The starting design, a 76-residue helical minibinder, lay with its third helix along a largely hydrophobic face of a bromo domain-containing protein from Rotaria sp. Silwood2.

Target: MAWPFQKPVDIKDVPNYYSIIKDPMDLTTLKTKVMNSKFKTICDYIRDVNKIFNNCRQFNPINSTFSQCANVVDNYFRQLLENLMIKDYN

Starting design: PLAFIFRYIIKVLEEMKKNQKDEEKKEEIEEIIKMAKSMHLSDSTRMKIIAALLYLEADDIISKYEKKKKKKKKKN

Computed backbone of the complex, before any changes:
Amino acid sequence: MAWPFQKPVDIKDVPNYYSIIKDPMDLTTLKTKVMNSKFKTICDYIRDVNKIFNNCRQFNPINSTFSQCANVVDNYFRQLLENLMIKDYN
Amino acid sequence: PLAFIFRYIIKVLEEMKKNQKDEEKKEEIEEIIKMAKSMHLSDSTRMKIIAALLYLEADDIISKYEKKKKKKKKKN
Repeated sequence: MAWPFQKPVDIKDVPNYYSIIKDPMDLTTLKTKVMNSKFKTICDYIRDVNKIFNNCRQFNPINSTFSQCANVVDNYFRQLLENLMIKDYN
Repeated sequence: PLAFIFRYIIKVLEEMKKNQKDEEKKEEIEEIIKMAKSMHLSDSTRMKIIAALLYLEADDIISKYEKKKKKKKKKN
């Protein structure tokens, strides 16, 4: 099982991934989109980051290591949002 | 409060740069440090900082979590 956060899932490693996940996202693609100014709103950015974690939880069983890792990194992302983005809009 | 958060984030980024062995990732960290130090804190810059922190810290956070889980398995 490929770790789904850093790079796009390789179909050679996980052949059925893209039949289950129709809207894939990963941290490398997210970084590229940010660097290319692809996000018009903060909401669009948050939506894409949420895909990373939601896809992982959708593909993997709820109590699996990968789903638990998704929850941990999601909490870190929420802390970053609170510190860097949401405080400015309050 | 915002200035304090950015000083902390720059400190974390410099530590990550110091420990990073991949030269491409090292250069990416340096670019983000430059952006944070320039005082231009546009939403685009903030998104770049968050994306970089997620990309660089996620492996460490997951590694610590997996170590904790393996210790629980051994105990059982």

Binder Met47, Ile50 and Leu54 sat among target Leu27, Tyr45, Phe77 and Leu80, while binder Ile62 and Tyr65 reached target Trp3 and Val72, respectively. The first helix leaned on target Leu84. All structures and binding effects described here were computed, and none was measured experimentally.

## Variant 1

Asp43 to Gln with Glu66 to Arg gave a better predicted binder, which became the incumbent. Gln43 loosened the contact with target Ile42, while Arg66 gained one with target Trp3. Both mutations removed a negative charge, and either could have been responsible.

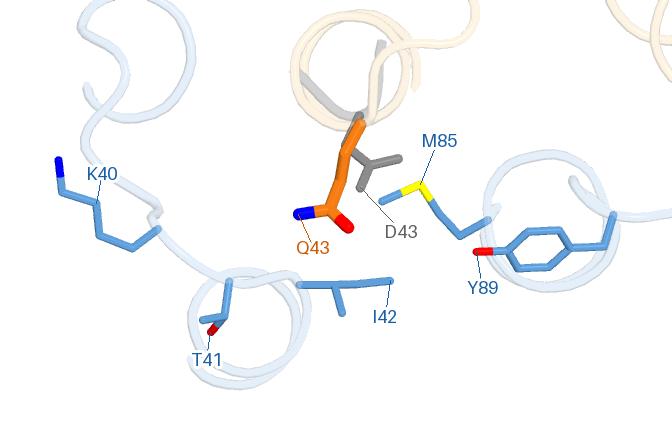
Asp43 to Gln, old side chain gray and new orange, with target Lys40, Thr41, Ile42 and Met85 in blue. Each close-up shows one of several predicted models, with close polar atoms joined by dashes; the description keeps to bonds found in a majority of the models.

## Variant 2

Ser44 to Lys with Tyr65 to Met was predicted to bind worse and was dropped. Position 44 stayed marginal, while Met65 traded target Gln68 and Val72 for Cys69. The backbone hydrogen bond from binder Ala51 to target Tyr45 also disappeared, which may have contributed.

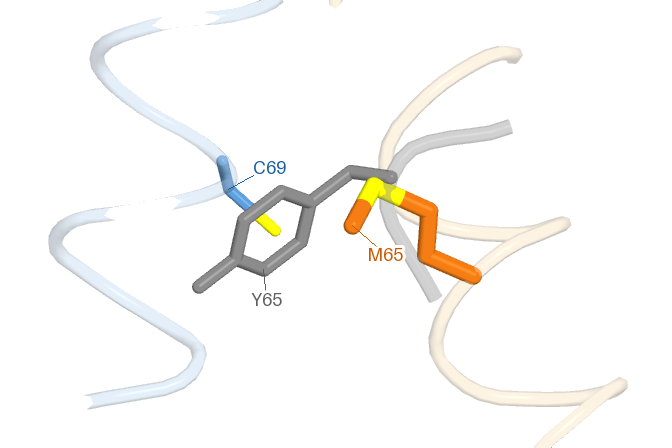
Tyr65 to Met beside target Cys69, with the old binder overlaid on the new pose.

## Variant 3

Ser44 to Met with Ile50 to Trp made a far poorer predicted binder, with no reliable placement. Ser44 had been peripheral, but Ile50 had nestled among target Tyr45, Phe77, Leu80 and Leu84, where an indole was probably too large.

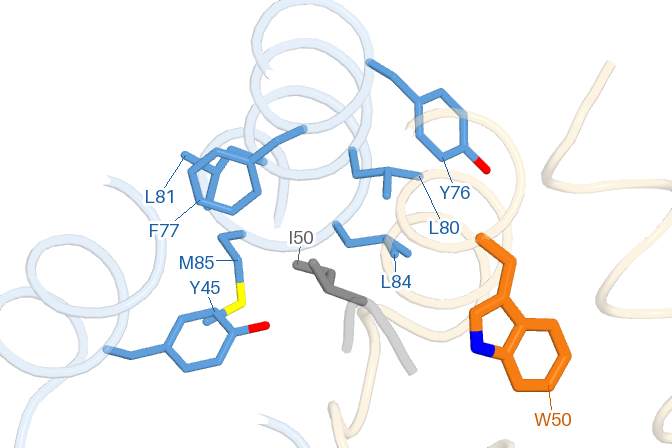
Ile50 to Trp, overlaid on the earlier pose among target Tyr45, Phe77, Leu80 and Leu84.

## Variant 4

Tyr55 to Lys with Asp59 to Tyr was expected to reduce affinity sharply, and left the binding mode uncertain. Tyr55 had rested against target Gln6 and Leu27, while Asp59 had only grazed target Trp3 and Gln6. Either losing one ring or adding the other could have been disruptive.

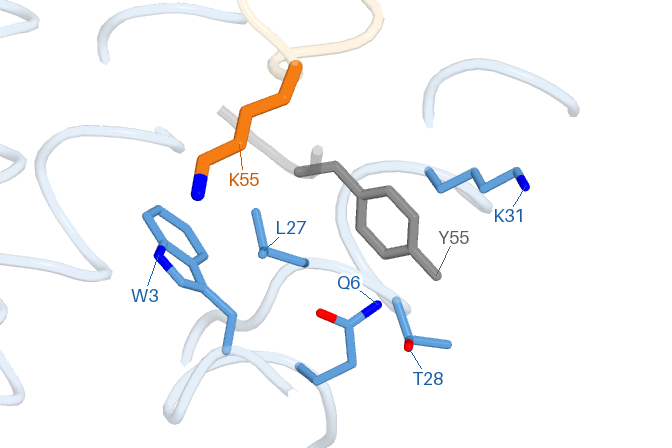
Tyr55 to Lys near target Gln6, Leu27 and Lys31.

## Variant 5

Arg46 to Leu with Ile62 to Val left predicted binding about the same, so the incumbent stayed. Leu46 gave up a hydrogen bond to the target's Leu84 backbone and a salt bridge to its Asp88, but met its Ile42. Val62 kept target Trp3 and Cys69 while losing Phe5 and Val73. New contacts along the helix may have compensated.

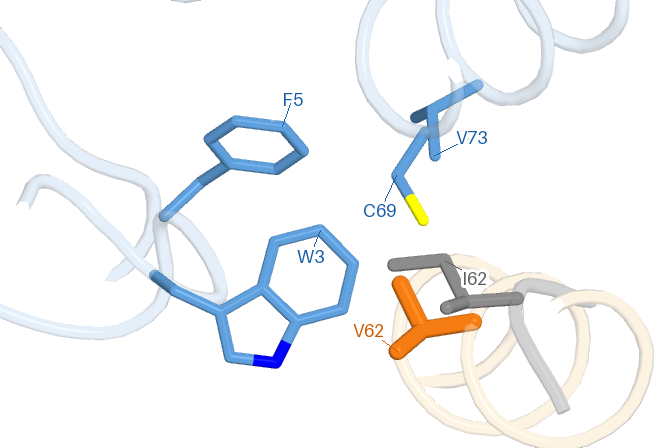
Ile62 to Val among target Trp3, Phe5, Cys69 and Val73.

## Variant 6

Ala51 to Glu with Leu54 to Phe was a poorer predicted binder and could not be placed with confidence. Ala51 had bonded to target Tyr45, and Leu54 had fitted against target Leu27 and Phe77. The new charge, the larger ring or their combination might have been at fault.

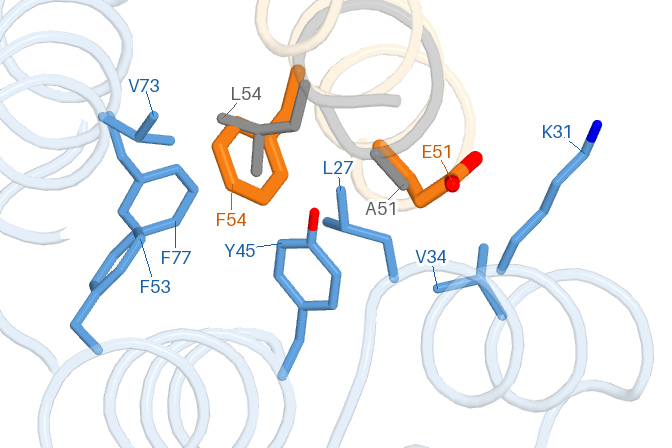
Leu54 to Phe and Ala51 to Glu near target Leu27, Tyr45 and Phe77.

## Variant 7

Gln43 to Trp with Lys48 to Tyr was predicted to bind about as well as the incumbent and was not kept. Trp43 settled against target Met85, and Tyr48 exchanged target Val34 for Lys31. Lost contacts with target Ile42 and Tyr45 perhaps offset the gains.

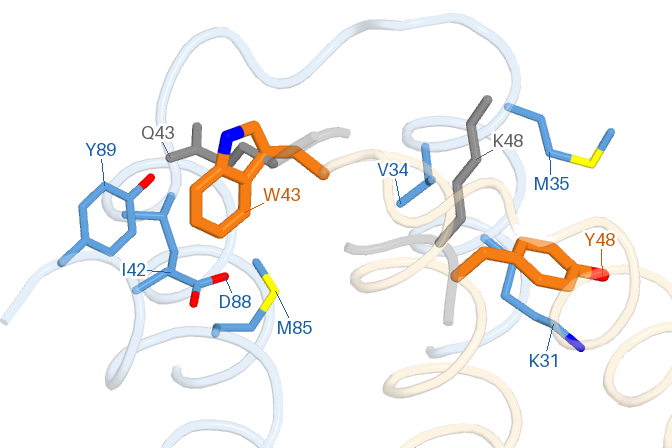
Lys48 to Tyr and Gln43 to Trp with target Lys31, Met35 and Met85.

## Variant 8

Ala51 to Pro with Leu53 to Tyr was predicted to bind far worse, and no dependable complex emerged. Proline lacks an amide hydrogen and plausibly distorted the helix where it had met target Tyr45. Replacing Leu53, which had lain against target Leu80, may also have mattered.

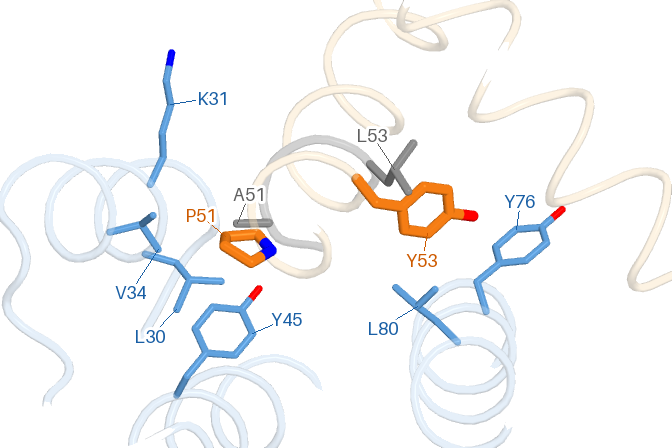
Ala51 to Pro and Leu53 to Tyr near target Tyr45, Tyr76 and Leu80.

## Variant 9

Glu28 to Ala with Lys69 to Gln made little difference to expected affinity, and the incumbent stood. Position 69 had no persistent partner before or after. Ala28 lost the second helix's salt bridge to target Lys31, suggesting that this pairing contributed little.

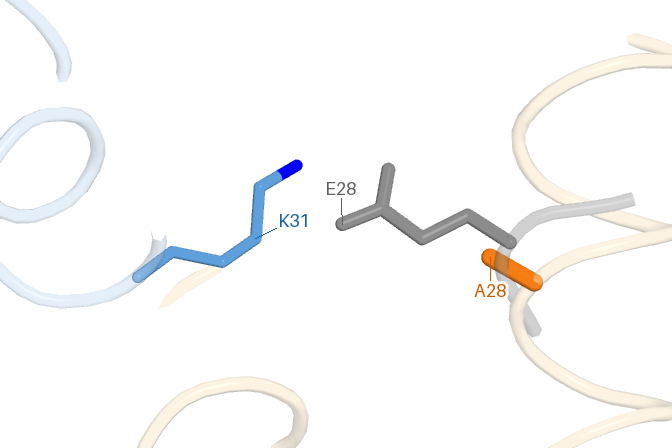
Glu28 to Ala opposite target Lys31.

## Variant 10

Ile49 to Glu with Leu54 to Tyr produced a far poorer predicted binder of uncertain orientation. Ile49 had only brushed target Leu84, whereas Leu54 had been central. As with phenylalanine, a ring may have crowded the site by target Phe77, although the new glutamate could also have hurt.

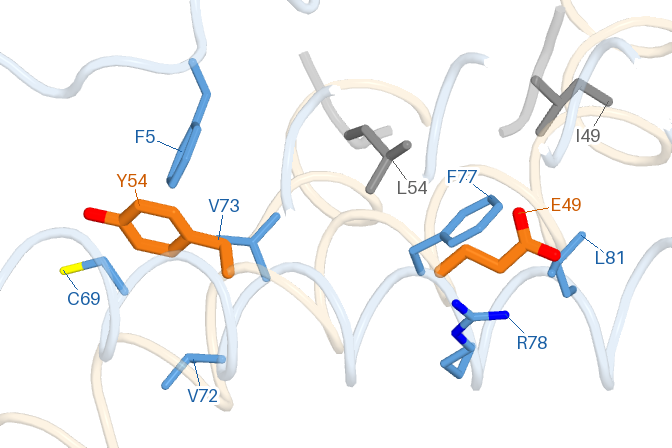
Leu54 to Tyr and Ile49 to Glu, overlaid on the earlier pose, with target Val73, Phe77 and Leu81.

## Variant 11

Ala51 to Phe with Tyr65 to Thr was expected to reduce affinity, and its geometry was unresolved. The pair added bulk beside target Tyr45 and removed the ring that had covered target Gln68 and Val72. Either was a plausible cost.

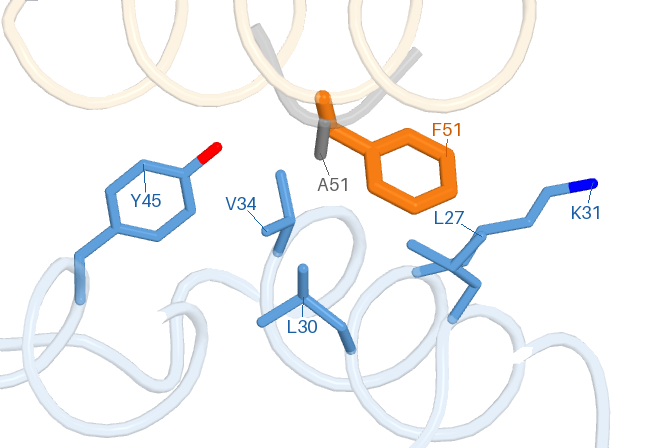
Ala51 to Phe among target Leu30, Lys31, Val34 and Tyr45.

## Variant 12

Ile5 to Ala with Tyr65 to Met was a comparable predicted binder and was set aside. Ala5 still reached target Asn83, while Met65 moved from target Gln68 and Val72 to Thr65 and Cys69. Methionine was thus tolerable here, so it alone seemed unlikely to explain variant 2.

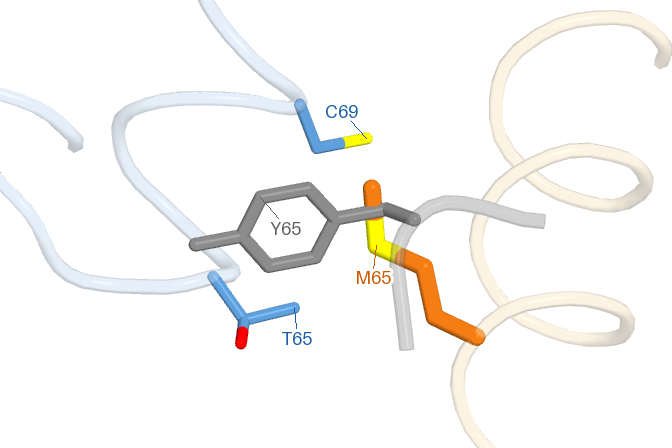
Tyr65 to Met by target Thr65 and Cys69, with the old binder overlaid on the new pose.

## Variant 13

Pro1 to Ser with Ala52 to Asn was expected to enhance affinity, and both joined Gln43 and Arg66 in the incumbent. Position 1 remained free of the target, while Asn52 reached target Lys31, which alanine had not. That contact was a plausible cause, though it was not isolated.

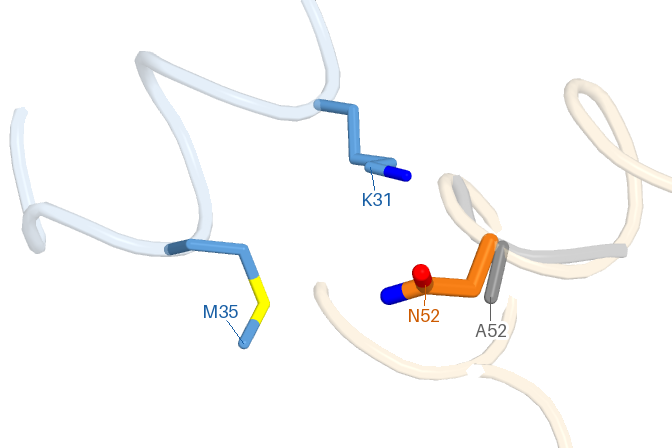
Ala52 to Asn beside target Lys31 and Met35.

## Variant 14

Lys48 to Trp with Leu53 to Met left predicted affinity essentially unchanged, and neither was adopted. Trp48 only skimmed target Val34 and Met35, where lysine had sat closely, and Met53 retained target Leu80. Binder Tyr8 gained a hydrogen bond to target Asn83 as binder Ala51 lost its own.

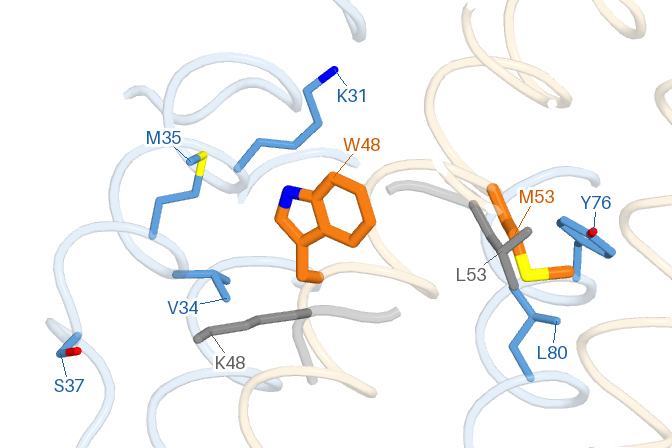
Lys48 to Trp and Leu53 to Met with target Val34, Met35 and Leu80.

## Variant 15

Lys48 to Trp with Arg66 to Glu was predicted to bind much like the incumbent, which remained. Trp48 again sat loosely, and position 66 lost a faint contact with target Thr65. Gains on the first helix may have balanced losses on the third.

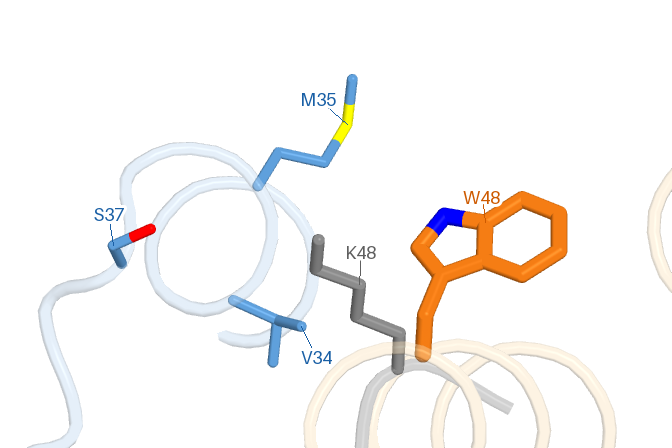
Lys48 to Trp near target Val34, Met35 and Ser37.

## Variant 16

Met16 to Leu with Arg66 to Glu was an equivalent predicted binder and was not carried forward. Position 16 stayed off the interface, and either residue at 66 merely grazed target Thr65. Charge there apparently mattered little in this background.

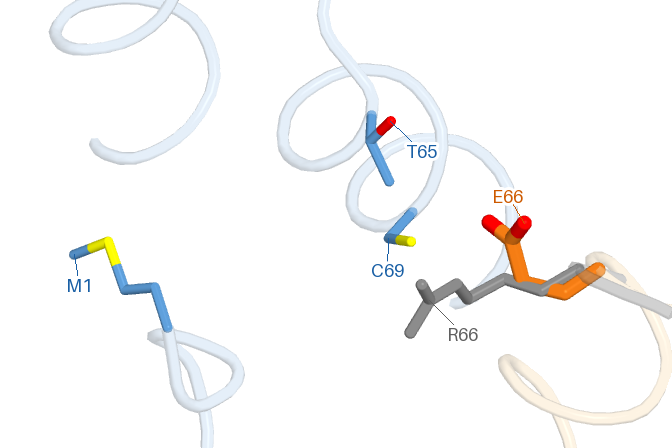
Arg66 to Glu near target Thr65 and Cys69.

## Variant 17

Arg46 to Ala with Lys48 to Trp was predicted to bind better and became the incumbent. Ala46 released target Leu84 and Met85, and Trp48 lay against target Lys31 and Met35. The binder shifted, its first helix gaining contacts with target Leu84, Lys87 and Asp88. Since Trp48 had brought no gain in earlier pairings, trimming Arg46 may have allowed this reseating.

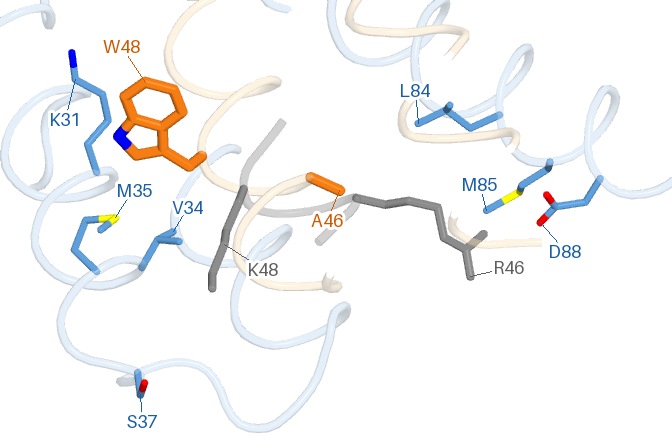
Lys48 to Trp and Arg46 to Ala with target Lys31, Met35, Leu84 and Met85.

## Variant 18

Tyr55 to Glu with Ile62 to Val scarcely altered expected affinity, so the incumbent held. Glu55 kept target Gln6 and Leu27 and added a salt bridge to target Lys31, while Val62 retained only target Trp3. That nearby positive charge might explain why glutamate was tolerated at 55 when the lysine variant had fared badly.

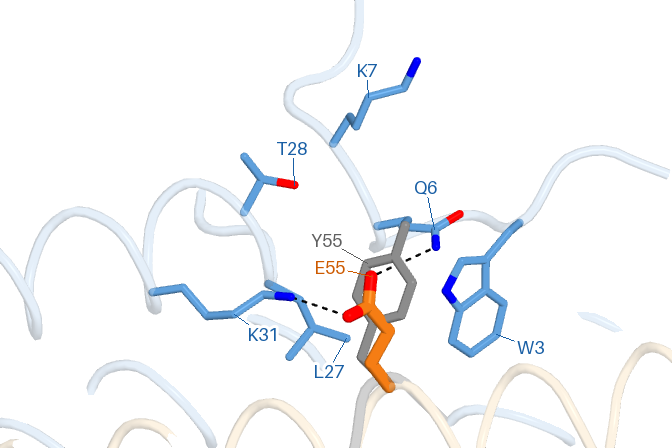
Tyr55 to Glu beside target Gln6, Leu27 and Lys31.

## Variant 19

Ala51 to Glu with Asp59 to Asn gave a far better predicted binder and a new incumbent. Alanine had met target Lys31 and Tyr45; Glu51 also reached target Leu30 and Val34, and hydrogen-bonded to Tyr45 through its side chain. Asn59 kept the hydrogen bond to target Gln6 while shedding a charge. The contacts pointed to Glu51 without isolating it. In variant 6, the accompanying Phe54 or the earlier pose may have masked its value.

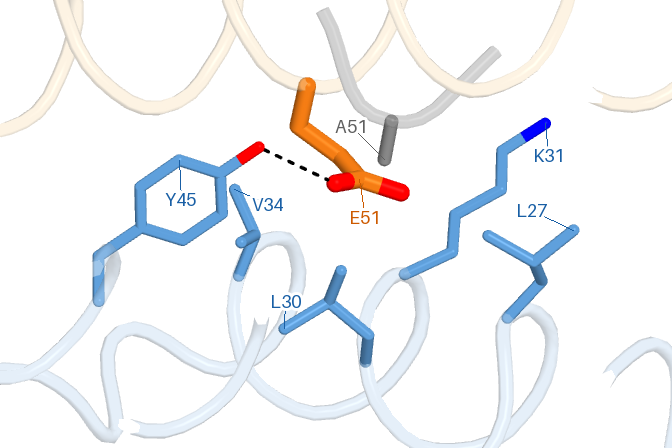
Ala51 to Glu among target Leu30, Lys31, Val34 and Tyr45.

## The final design

Variant 19 was the best overall, with a confidently modelled interface and far better predicted binding than the start. It carried Ser1, Gln43, Ala46, Trp48, Glu51, Asn52, Asn59 and Arg66.

Final design: SLAFIFRYIIKVLEEMKKNQKDEEKKEEIEEIIKMAKSMHLSQSTAMWIIENLLYLEANDIISKYRKKKKKKKKKN

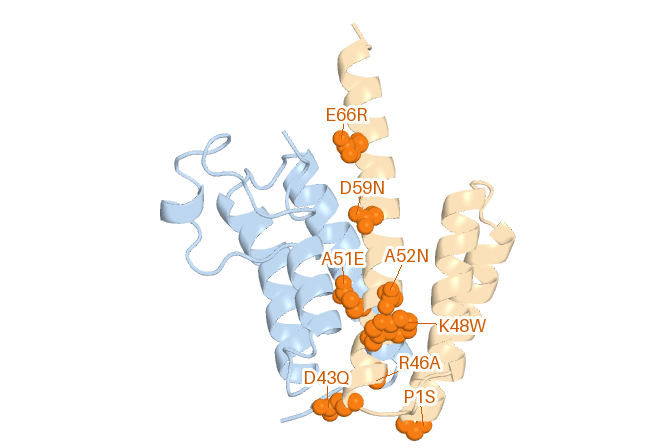
The final complex, target pale blue and binder pale orange, with mutated side chains as orange spheres.

The predictions favored a helix presenting aliphatic side chains, Met47, Ile50 and Leu54, to the surface around target Tyr45 and Phe77. Binder Ile62 and Tyr65 covered the patch by target Trp3 and Cys69, where valine and methionine, respectively, were tolerated. Hydrophobic residues of the first helix enclosed target Leu84.

Around this core, the favored combination had a small residue at 46, tryptophan at 48 against target Met35, glutamate at 51 bonding to target Tyr45, and asparagine at 59 bonding to target Gln6. The predictions argued against aromatic rings at binder positions 50, 51 and 54, proline within the binding helix, and lysine at 55, although each of these warnings rested on paired mutations.